# An antibody Fv against the BRCT domain of replication factor C subunit 1

The starting design was an antibody Fv set against a lysine-rich face of the BRCT domain of Drosophila melanogaster replication factor C subunit 1.

Target sequence: GSPDCLSGLTFVVTGVLESMEREEAESVIKEYGGKVMTVVGKKLKYLVVGEEAGPKKLAVAEELNIPILSEDGLFDLIREKSGIAKQVKEE

Starting design: VH: QVQLVQSGAEVKKPGASVKVSCKASGYTYDDYFAEWVRQAPRQGLEWMGEIRVYDGATRLNQKFKDRVTMTRDTSTSTVYMELSSLRSEDTAVYYCARDDFFDEEIYWGQGTLVTVSS VL: DIVMTQTPLSLSVTPGQPASISCRSSQSSDVDLLLPGWYWYLHKPGQPPQLLIYEVSNRASGVPDRFSGSGSGTDFTLKISRVEAEDVGVYYCMQESIKQSTFGGGTKVEIK

This is the structural model for those sequences.
Amino acid sequence: GSPDCLSGLTFVVTGVLESMEREEAESVIKEYGGKVMTVVGKKLKYLVVGEEAGPKKLAVAEELNIPILSEDGLFDLIREKSGIAKQVKEE
Amino acid sequence: QVQLVQSGAEVKKPGASVKVSCKASGYTYDDYFAEWVRQAPRQGLEWMGEIRVYDGATRLNQKFKDRVTMTRDTSTSTVYMELSSLRSEDTAVYYCARDDFFDEEIYWGQGTLVTVSS
Amino acid sequence: DIVMTQTPLSLSVTPGQPASISCRSSQSSDVDLLLPGWYWYLHKPGQPPQLLIYEVSNRASGVPDRFSGSGSGTDFTLKISRVEAEDVGVYYCMQESIKQSTFGGGTKVEIK
Repeated sequence: GSPDCLSGLTFVVTGVLESMEREEAESVIKEYGGKVMTVVGKKLKYLVVGEEAGPKKLAVAEELNIPILSEDGLFDLIREKSGIAKQVKEE
Repeated sequence: QVQLVQSGAEVKKPGASVKVSCKASGYTYDDYFAEWVRQAPRQGLEWMGEIRVYDGATRLNQKFKDRVTMTRDTSTSTVYMELSSLRSEDTAVYYCARDDFFDEEIYWGQGTLVTVSS
Repeated sequence: DIVMTQTPLSLSVTPGQPASISCRSSQSSDVDLLLPGWYWYLHKPGQPPQLLIYEVSNRASGVPDRFSGSGSGTDFTLKISRVEAEDVGVYYCMQESIKQSTFGGGTKVEIK
């Protein structure tokens, strides 16, 4: 795998995720080298959003143009950064 | 070590526009904000706005939003601030600054004097 | 509009003595930041501004520990425990909100 594939990326997780608890998603992010933040600020790379996400966090992310990921989007990002694109090129 | 070099001083007439450039040298990447700050003679610092370099998104001081445009050219590591409809009170030193996503350092350009006089 | 009130306008300090600079944001809703967006800068003659304190109380790299920042809500303070000759200049607070950033009016610090 690619344990540092999220290195240099920062995340906030908000709302109820489909398959895991917020703390589990945060641990996954850290496991792959990402940094978890507690506040949505202008330097945040991604907001990971589940159901019933806090409306203030969503509004701030919209105002600051912060990309939003679903739970599936988070795992797609991990797969993309872990080198699935490299496998395609090498074939 | 990042260095920021701004374009040279300008003299303009009221109603004209000015475009100040700010070029980064040294090791650079696109995950930063370029900030623009000005200081009129015997006045304090005034924040004009910022541009997120990797995608061009901006946040502008409402005072200037109709007269200021901020752009970037990532191929040359250069950001630009253009101020239109110049007035005498726009006479100031204009600074660019680089605020990286991943450290707590802010790098400053040397400043560009813009003089607006009739 | 956010108004940043910075006091005093100037200080004349005996070397080695403490100095304290205060900054207050107007009581508008714009001070309700999700990130602690309070900064202190020093602007020395002939140089670009220099970051001293970020996010209320964190010293920037290379800033001596005689500088400390504190505050909450709308009231913020920079303290210099022992002013030295190299500390001369104009100090600015800055508030970063989600809409825009705003500088205080500045405090000139001189050595007497």

All structures and binding outcomes here were computed, and none was measured. Numbering runs sequentially along each chain.

Heavy-chain Glu35 and Glu50 and light-chain Glu96 formed salt bridges with target Lys42. Heavy-chain Asp99 paired with target Lys42 and Lys43, and heavy-chain Asp31 with target Lys45. Beside this loop, the light chain reached the target's helical residues Lys56, Val60 and Glu63.

## Trial 1

Light-chain L35A shortened a CDR-L1 leucine that rested on target Val39. The mutation was predicted to be neutral and was not kept. Alanine only grazed Val39, suggesting that the leucine's hydrophobic contact contributed little.

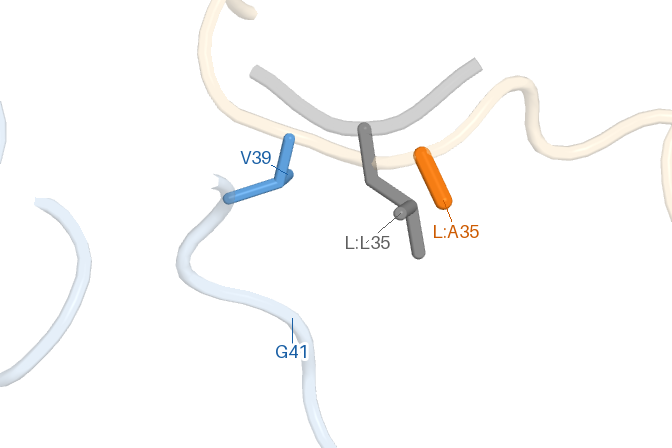
Light-chain L35A, with the old side chain gray, the new one orange, and target Val39 and Gly41 blue. Here and below, any dashes link polar atoms that lie close in one sampled model; the description keeps to bonds found in a majority of the models.

## Trial 2

Heavy-chain F101L replaced a CDR-H3 ring lying against target Lys43 and Lys45. The variant was inferior by the score, so the starting design stood. Leucine held Lys43 but not Lys45, and heavy-chain Asp100 lost its backbone hydrogen bond to Lys43. A broad ring probably spanned the hydrocarbon stems of both lysines better.

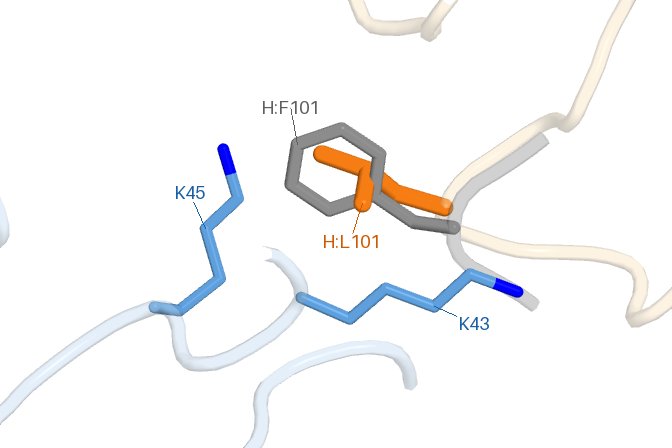
Heavy-chain F101L beside target Lys43 and Lys45.

## Trial 3

Heavy-chain F33L and F101M were combined with light-chain D32P and L34V. The first phenylalanine had touched target Lys42, the second Lys43 and Lys45, and both light-chain residues Lys56. The set was predicted to be deleterious and was dropped. In a shifted pose, methionine missed Lys45, as leucine had, and proline gave up the salt bridge to Lys56. Either loss could have contributed.

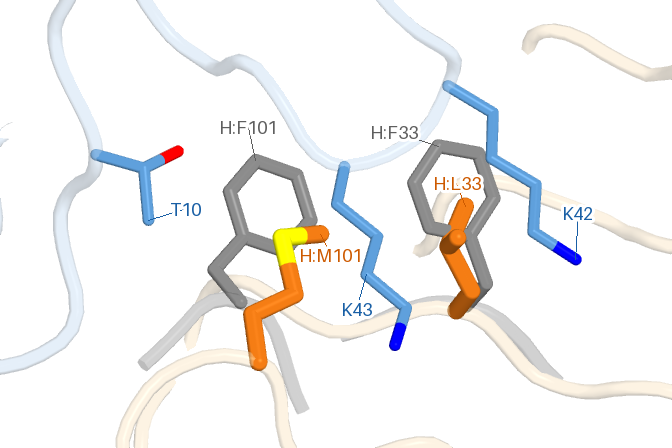
Heavy-chain F101M and F33L near target Lys42 and Lys43, with the old binder laid onto the new pose.

## Trial 4

Heavy-chain F33L and D103S accompanied light-chain L34V and L35A. The old residues had, respectively, leaned on target Lys42, brushed Lys43, and lain against Lys56 and Val39. Superior by the score, this became the best design so far.

The pose shifted. Heavy-chain Leu33 and light-chain Ala35 kept their partners, while heavy-chain Asp31, Asp99 and Phe101 gained packing against target Lys45, Lys43 and Leu44, respectively. Smaller side chains may have let the Fv settle onto the lysine loop, though no single mutation could be credited.

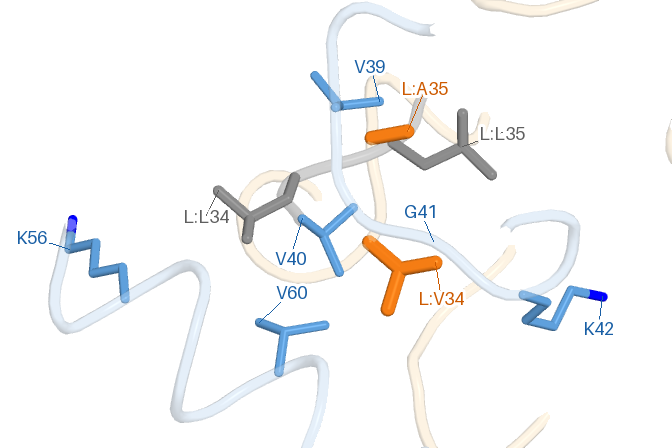
Light-chain L34V and L35A with target Val39, Gly41 and Lys56.

## Trial 5

Heavy-chain F101I replaced the ring that now covered target Lys43, Leu44 and Lys45. It was predicted to be strongly deleterious and was discarded. No reliable binding arrangement emerged. Isoleucine, branched close to the backbone, probably could not reproduce the ring's reach and flat surface.

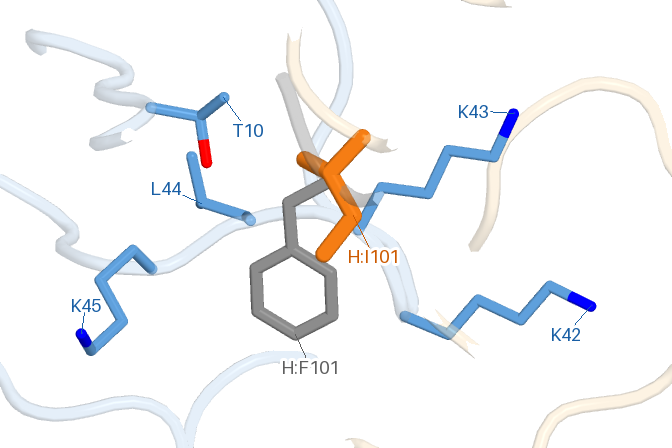
Heavy-chain F101I with target Lys43, Leu44 and Lys45.

## Trial 6

Heavy-chain F102L altered the adjacent ring, which lay on target Gly8, Gly34 and Lys35 and had a backbone hydrogen bond to Lys35. The result was inferior by the score, and phenylalanine stayed. Leucine retained only Gly8. Glycines leave the backbone exposed, and such a surface plausibly suited a flat ring better than a branched chain.

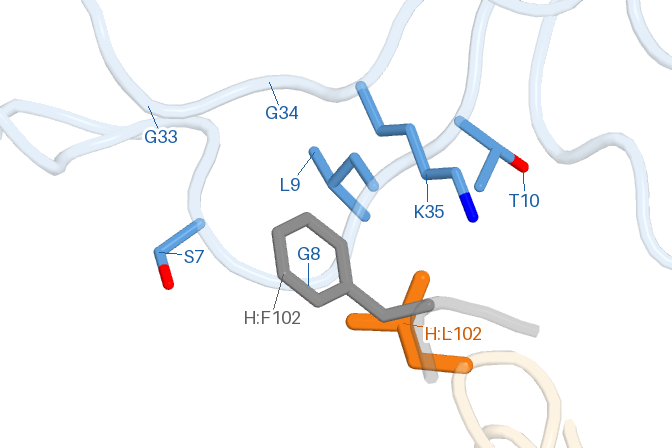
Heavy-chain F102L beside target Gly8, Gly34 and Lys35.

## Trial 7

Heavy-chain E50Y and R52M came with light-chain V34S and I98K. In CDR-H2, the glutamate had paired with target Lys42, and the arginine had hydrogen-bonded to the backbone of Leu64 and Asn65. The valine had skimmed target Gly41, and the isoleucine had rested on Glu63. Far inferior by the score, the variant was rejected. It could not be placed with confidence, so the loss of the polar anchors was only a possible cause.

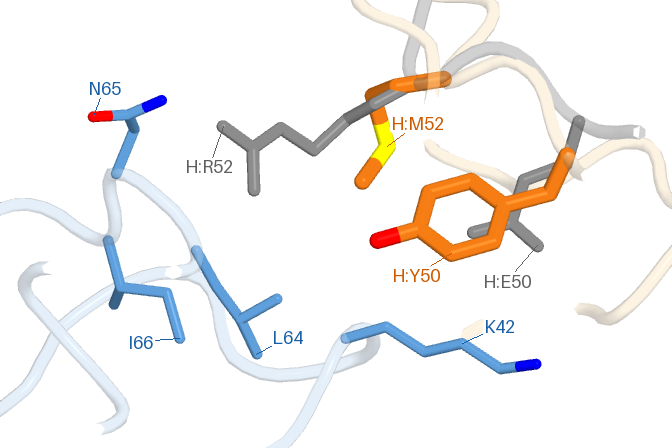
Heavy-chain R52M and E50Y with target Lys42, Leu64 and Asn65.

## Trial 8

Heavy-chain Y29W and L33F enlarged CDR-H1 residues that touched target Gly8 and Lys42, respectively. The pair was predicted to be deleterious and was not retained. Tryptophan found no stable partner. The restored phenylalanine reached both Lys42 and Lys43, but the packing gained in trial 4 disappeared. This fitted the idea that a compact residue at heavy-chain position 33 helped its neighbours seat, without isolating that effect.

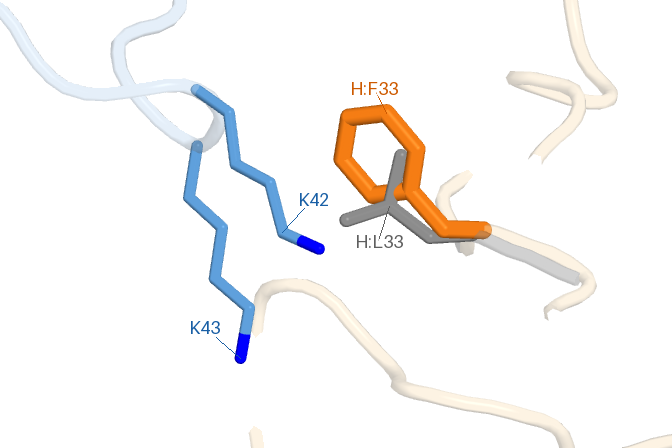
Heavy-chain L33F near target Lys42 and Lys43, with the old binder laid onto the new pose.

## Trial 9

Heavy-chain L33K and Y54H changed residues lying against target Lys42 and Lys45, respectively. This variant was far inferior by the score and was set aside. No dependable pose resulted. A new positive charge beside Lys42 may have been repelled, although the smaller histidine could also have cost packing.

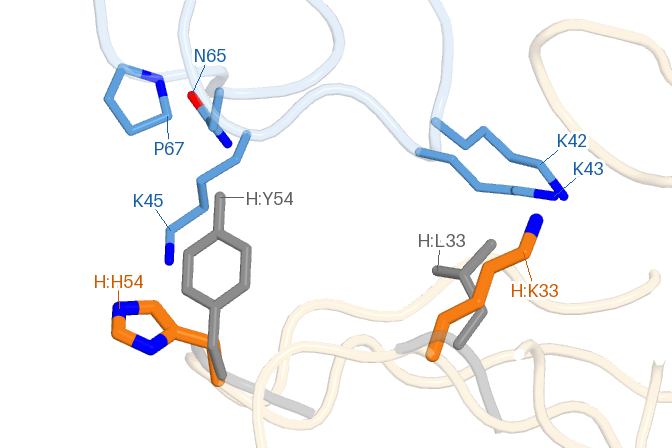
Heavy-chain L33K and Y54H near target Lys42 and Lys45, with the variant laid onto the earlier pose.

## Trial 10

Light-chain S101D put an acid at a CDR-L3 position that had no lasting target contact. The mutation was predicted to be beneficial and joined those of trial 4 in the best design so far. Aspartate formed a salt bridge with target Lys42, while light-chain Glu96 traded its own bridge for a hydrogen bond to that lysine's backbone. Holding both charge and backbone probably outweighed the loss of contact between heavy-chain Phe101 and target Leu44.

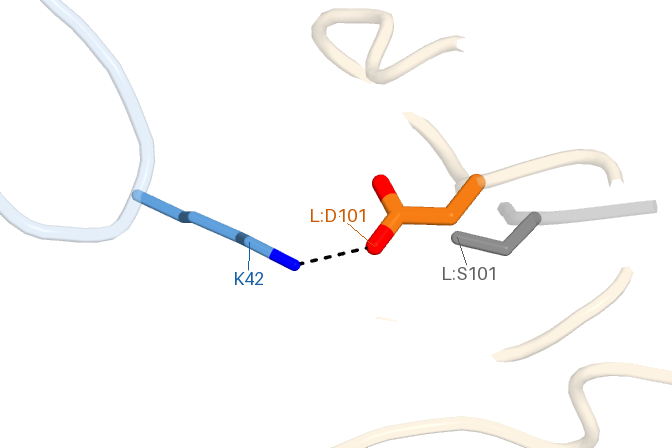
Light-chain S101D beside target Lys42.

## Trial 11

Heavy-chain L33F, Y54D, D99S and I106E were made together. The leucine had touched target Lys42, the tyrosine Lys45 and the aspartate Lys43, while the isoleucine had no regular partner. The combination was predicted to be strongly deleterious and was dropped. The new aspartate paired with Lys45, but serine scarcely reached Lys43, phenylalanine sat on Lys43 instead of Lys42, and hydrogen bonds to target Leu64 and Lys43 vanished elsewhere. New salt bridges apparently could not repay the disturbed fit.

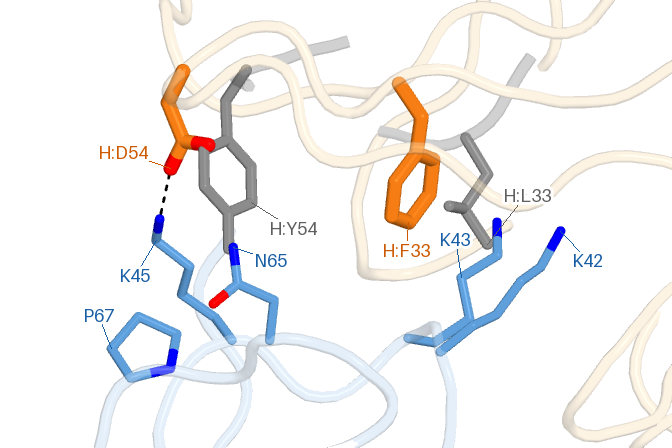
Heavy-chain L33F and Y54D with target Lys42, Lys43 and Lys45.

## Trial 12

Heavy-chain R52L, D99E, D100N and F101Y altered the arginine bonded to the backbone of target Leu64 and Asn65, along with the CDR-H3 stretch facing Lys43 and Lys45. By the score, the variant was far inferior, and it was discarded. Its placement was uncertain. Leucine could not supply arginine's side-chain hydrogen bonds, and tyrosine added a hydroxyl to a packing ring, but the effects could not be separated.

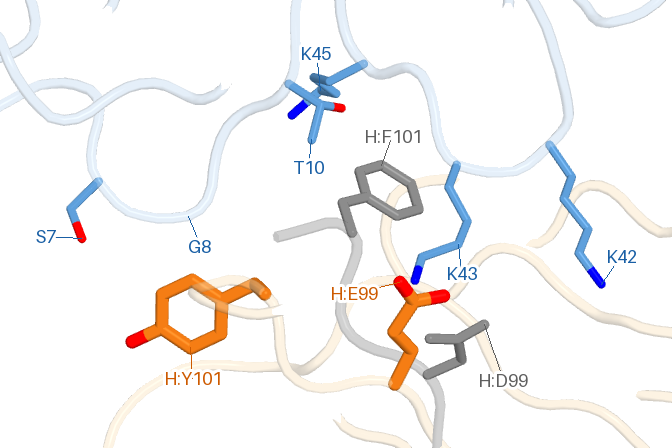
Heavy-chain F101Y and D99E near target Lys43 and Lys45, with the variant laid onto the earlier pose.

## Trial 13

Heavy-chain E35A removed an acid paired with target Lys42, while light-chain L33Y, V34W and A35L enlarged residues then touching target Val60, Lys57 and, faintly, Val39. The set was predicted to be neutral and was not carried forward. Tryptophan spread across target Gly41, Lys42, Val60 and Leu64, and light-chain Glu96 regained its bridge to Lys42. These gains may have offset the missing acid.

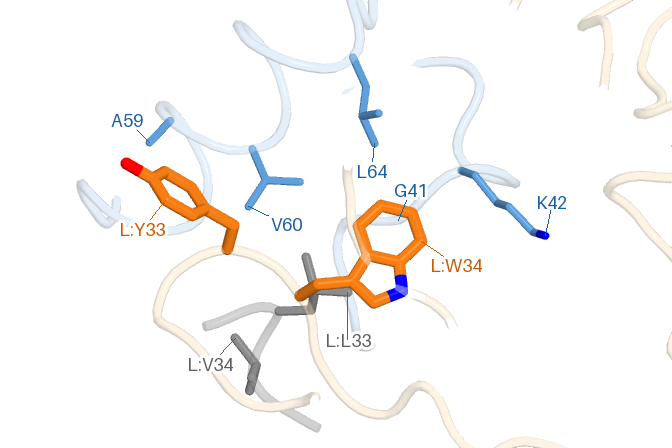
Light-chain V34W and L33Y near target Lys42, Val60 and Leu64, with the old binder laid onto the new pose.

## Trial 14

Heavy-chain E35Y, R59A and E104Y were joined by light-chain A35E. The first two positions had flanked target Lys42, and the others had grazed Lys35 and Val39. Predicted to be strongly deleterious, the set was rejected. Heavy-chain Tyr104 lay against target Lys35 and Lys43, but heavy-chain Tyr35 and Ala59 lost touch with the target, and heavy-chain Phe101 left Lys45. Any relief from removing arginine's like charge near Lys42 was apparently outweighed.

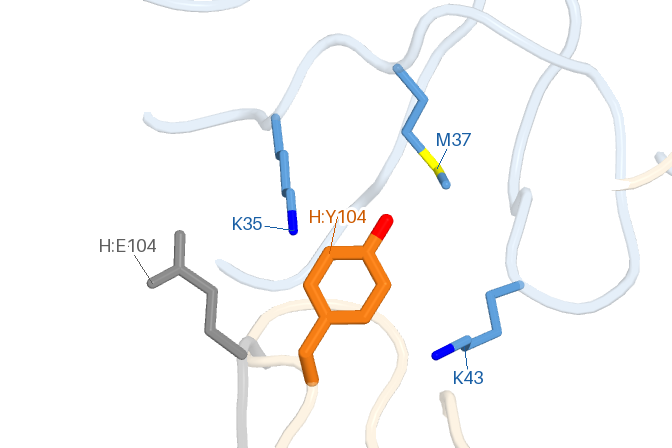
Heavy-chain E104Y with target Lys35, Met37 and Lys43.

## Trial 15

Heavy-chain D99N and D100E changed adjacent aspartates, the first salt-bridged to target Lys43 and the second just within its reach. The pair was superior by the score and entered the best design so far. Asparagine kept the packing and hydrogen-bonded to Lys43, while glutamate made a backbone hydrogen bond to it. Heavy-chain Tyr29 and Phe101 regained target Gly8 and Leu44, respectively. Well-placed hydrogen bonds and packing may have mattered more here than a direct charge pair, though neither mutation was tested alone.

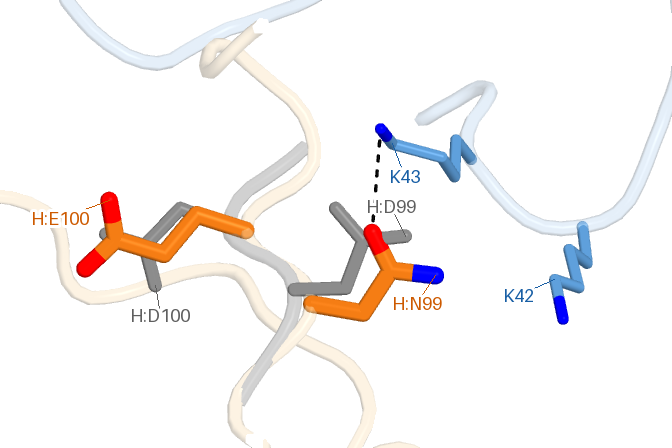
Heavy-chain D99N and D100E beside target Lys42 and Lys43.

## Trial 16

Heavy-chain L33Y was combined with light-chain D30Y, P36A and E55A. The leucine had rested on target Lys42, the aspartate had no persistent contact, and the proline and glutamate had brushed the target around Val39. The variant was far inferior by the score and was not kept. No trustworthy pose was available to explain why; crowding near Lys42 and a loosened CDR-L1 were both possible.

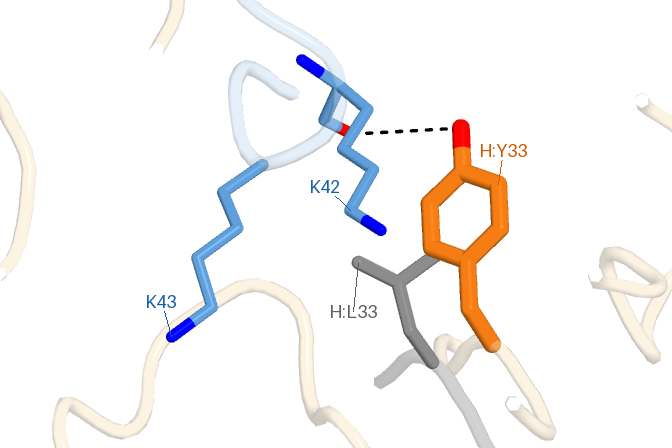
Heavy-chain L33Y with target Lys42 and Lys43.

## The resulting design

The overall best came from trial 15 and was far superior to the start by the score, with a confidently predicted interface. It carried heavy-chain F33L, D99N, D100E and D103S, and light-chain L34V, L35A and S101D.

Final design: VH: QVQLVQSGAEVKKPGASVKVSCKASGYTYDDYLAEWVRQAPRQGLEWMGEIRVYDGATRLNQKFKDRVTMTRDTSTSTVYMELSSLRSEDTAVYYCARNEFFSEEIYWGQGTLVTVSS VL: DIVMTQTPLSLSVTPGQPASISCRSSQSSDVDLVAPGWYWYLHKPGQPPQLLIYEVSNRASGVPDRFSGSGSGTDFTLKISRVEAEDVGVYYCMQESIKQDTFGGGTKVEIK

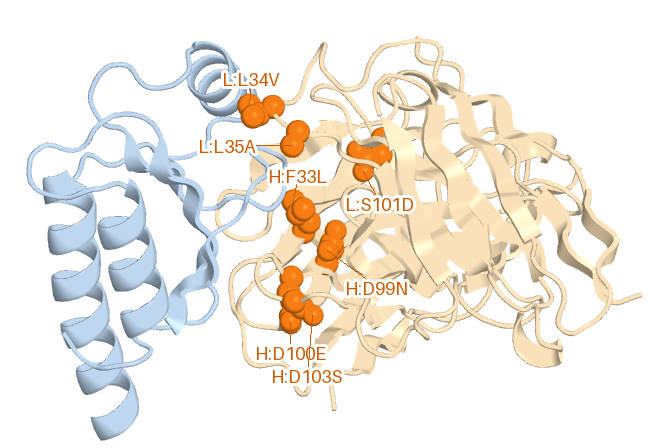
The final complex, with the target pale blue, the binder pale orange, and side chains differing from the start as orange spheres.

## What this target wants from a binder

The predictions favored a close fit around the target loop from Lys42 to Lys45, with different chemistry for each lysine. Lys42 took a cluster of acids, heavy-chain Glu35 and Glu50 and light-chain Asp101, with compact heavy-chain Leu33 alongside. Lys43 took hydrogen bonds from heavy-chain Asn99, Glu100 and Ser103. Lys45 took an acid and a ring, heavy-chain Asp31 and Tyr54.

The clearest preferences, tested by single mutations, were for phenylalanine at heavy-chain positions 101 and 102, one across the lysine loop and the other over target Gly8 and Gly34, and for aspartate over serine at light-chain position 101. Light-chain positions 34 and 35 appeared more tolerant of changes in size.

The predictions disfavored aliphatic replacements for either ring. Less certainly, because the mutations came in groups, they disfavored an aromatic or positive residue at heavy-chain position 33 and the removal of heavy-chain Arg52, which held the backbone of target Leu64 and Asn65.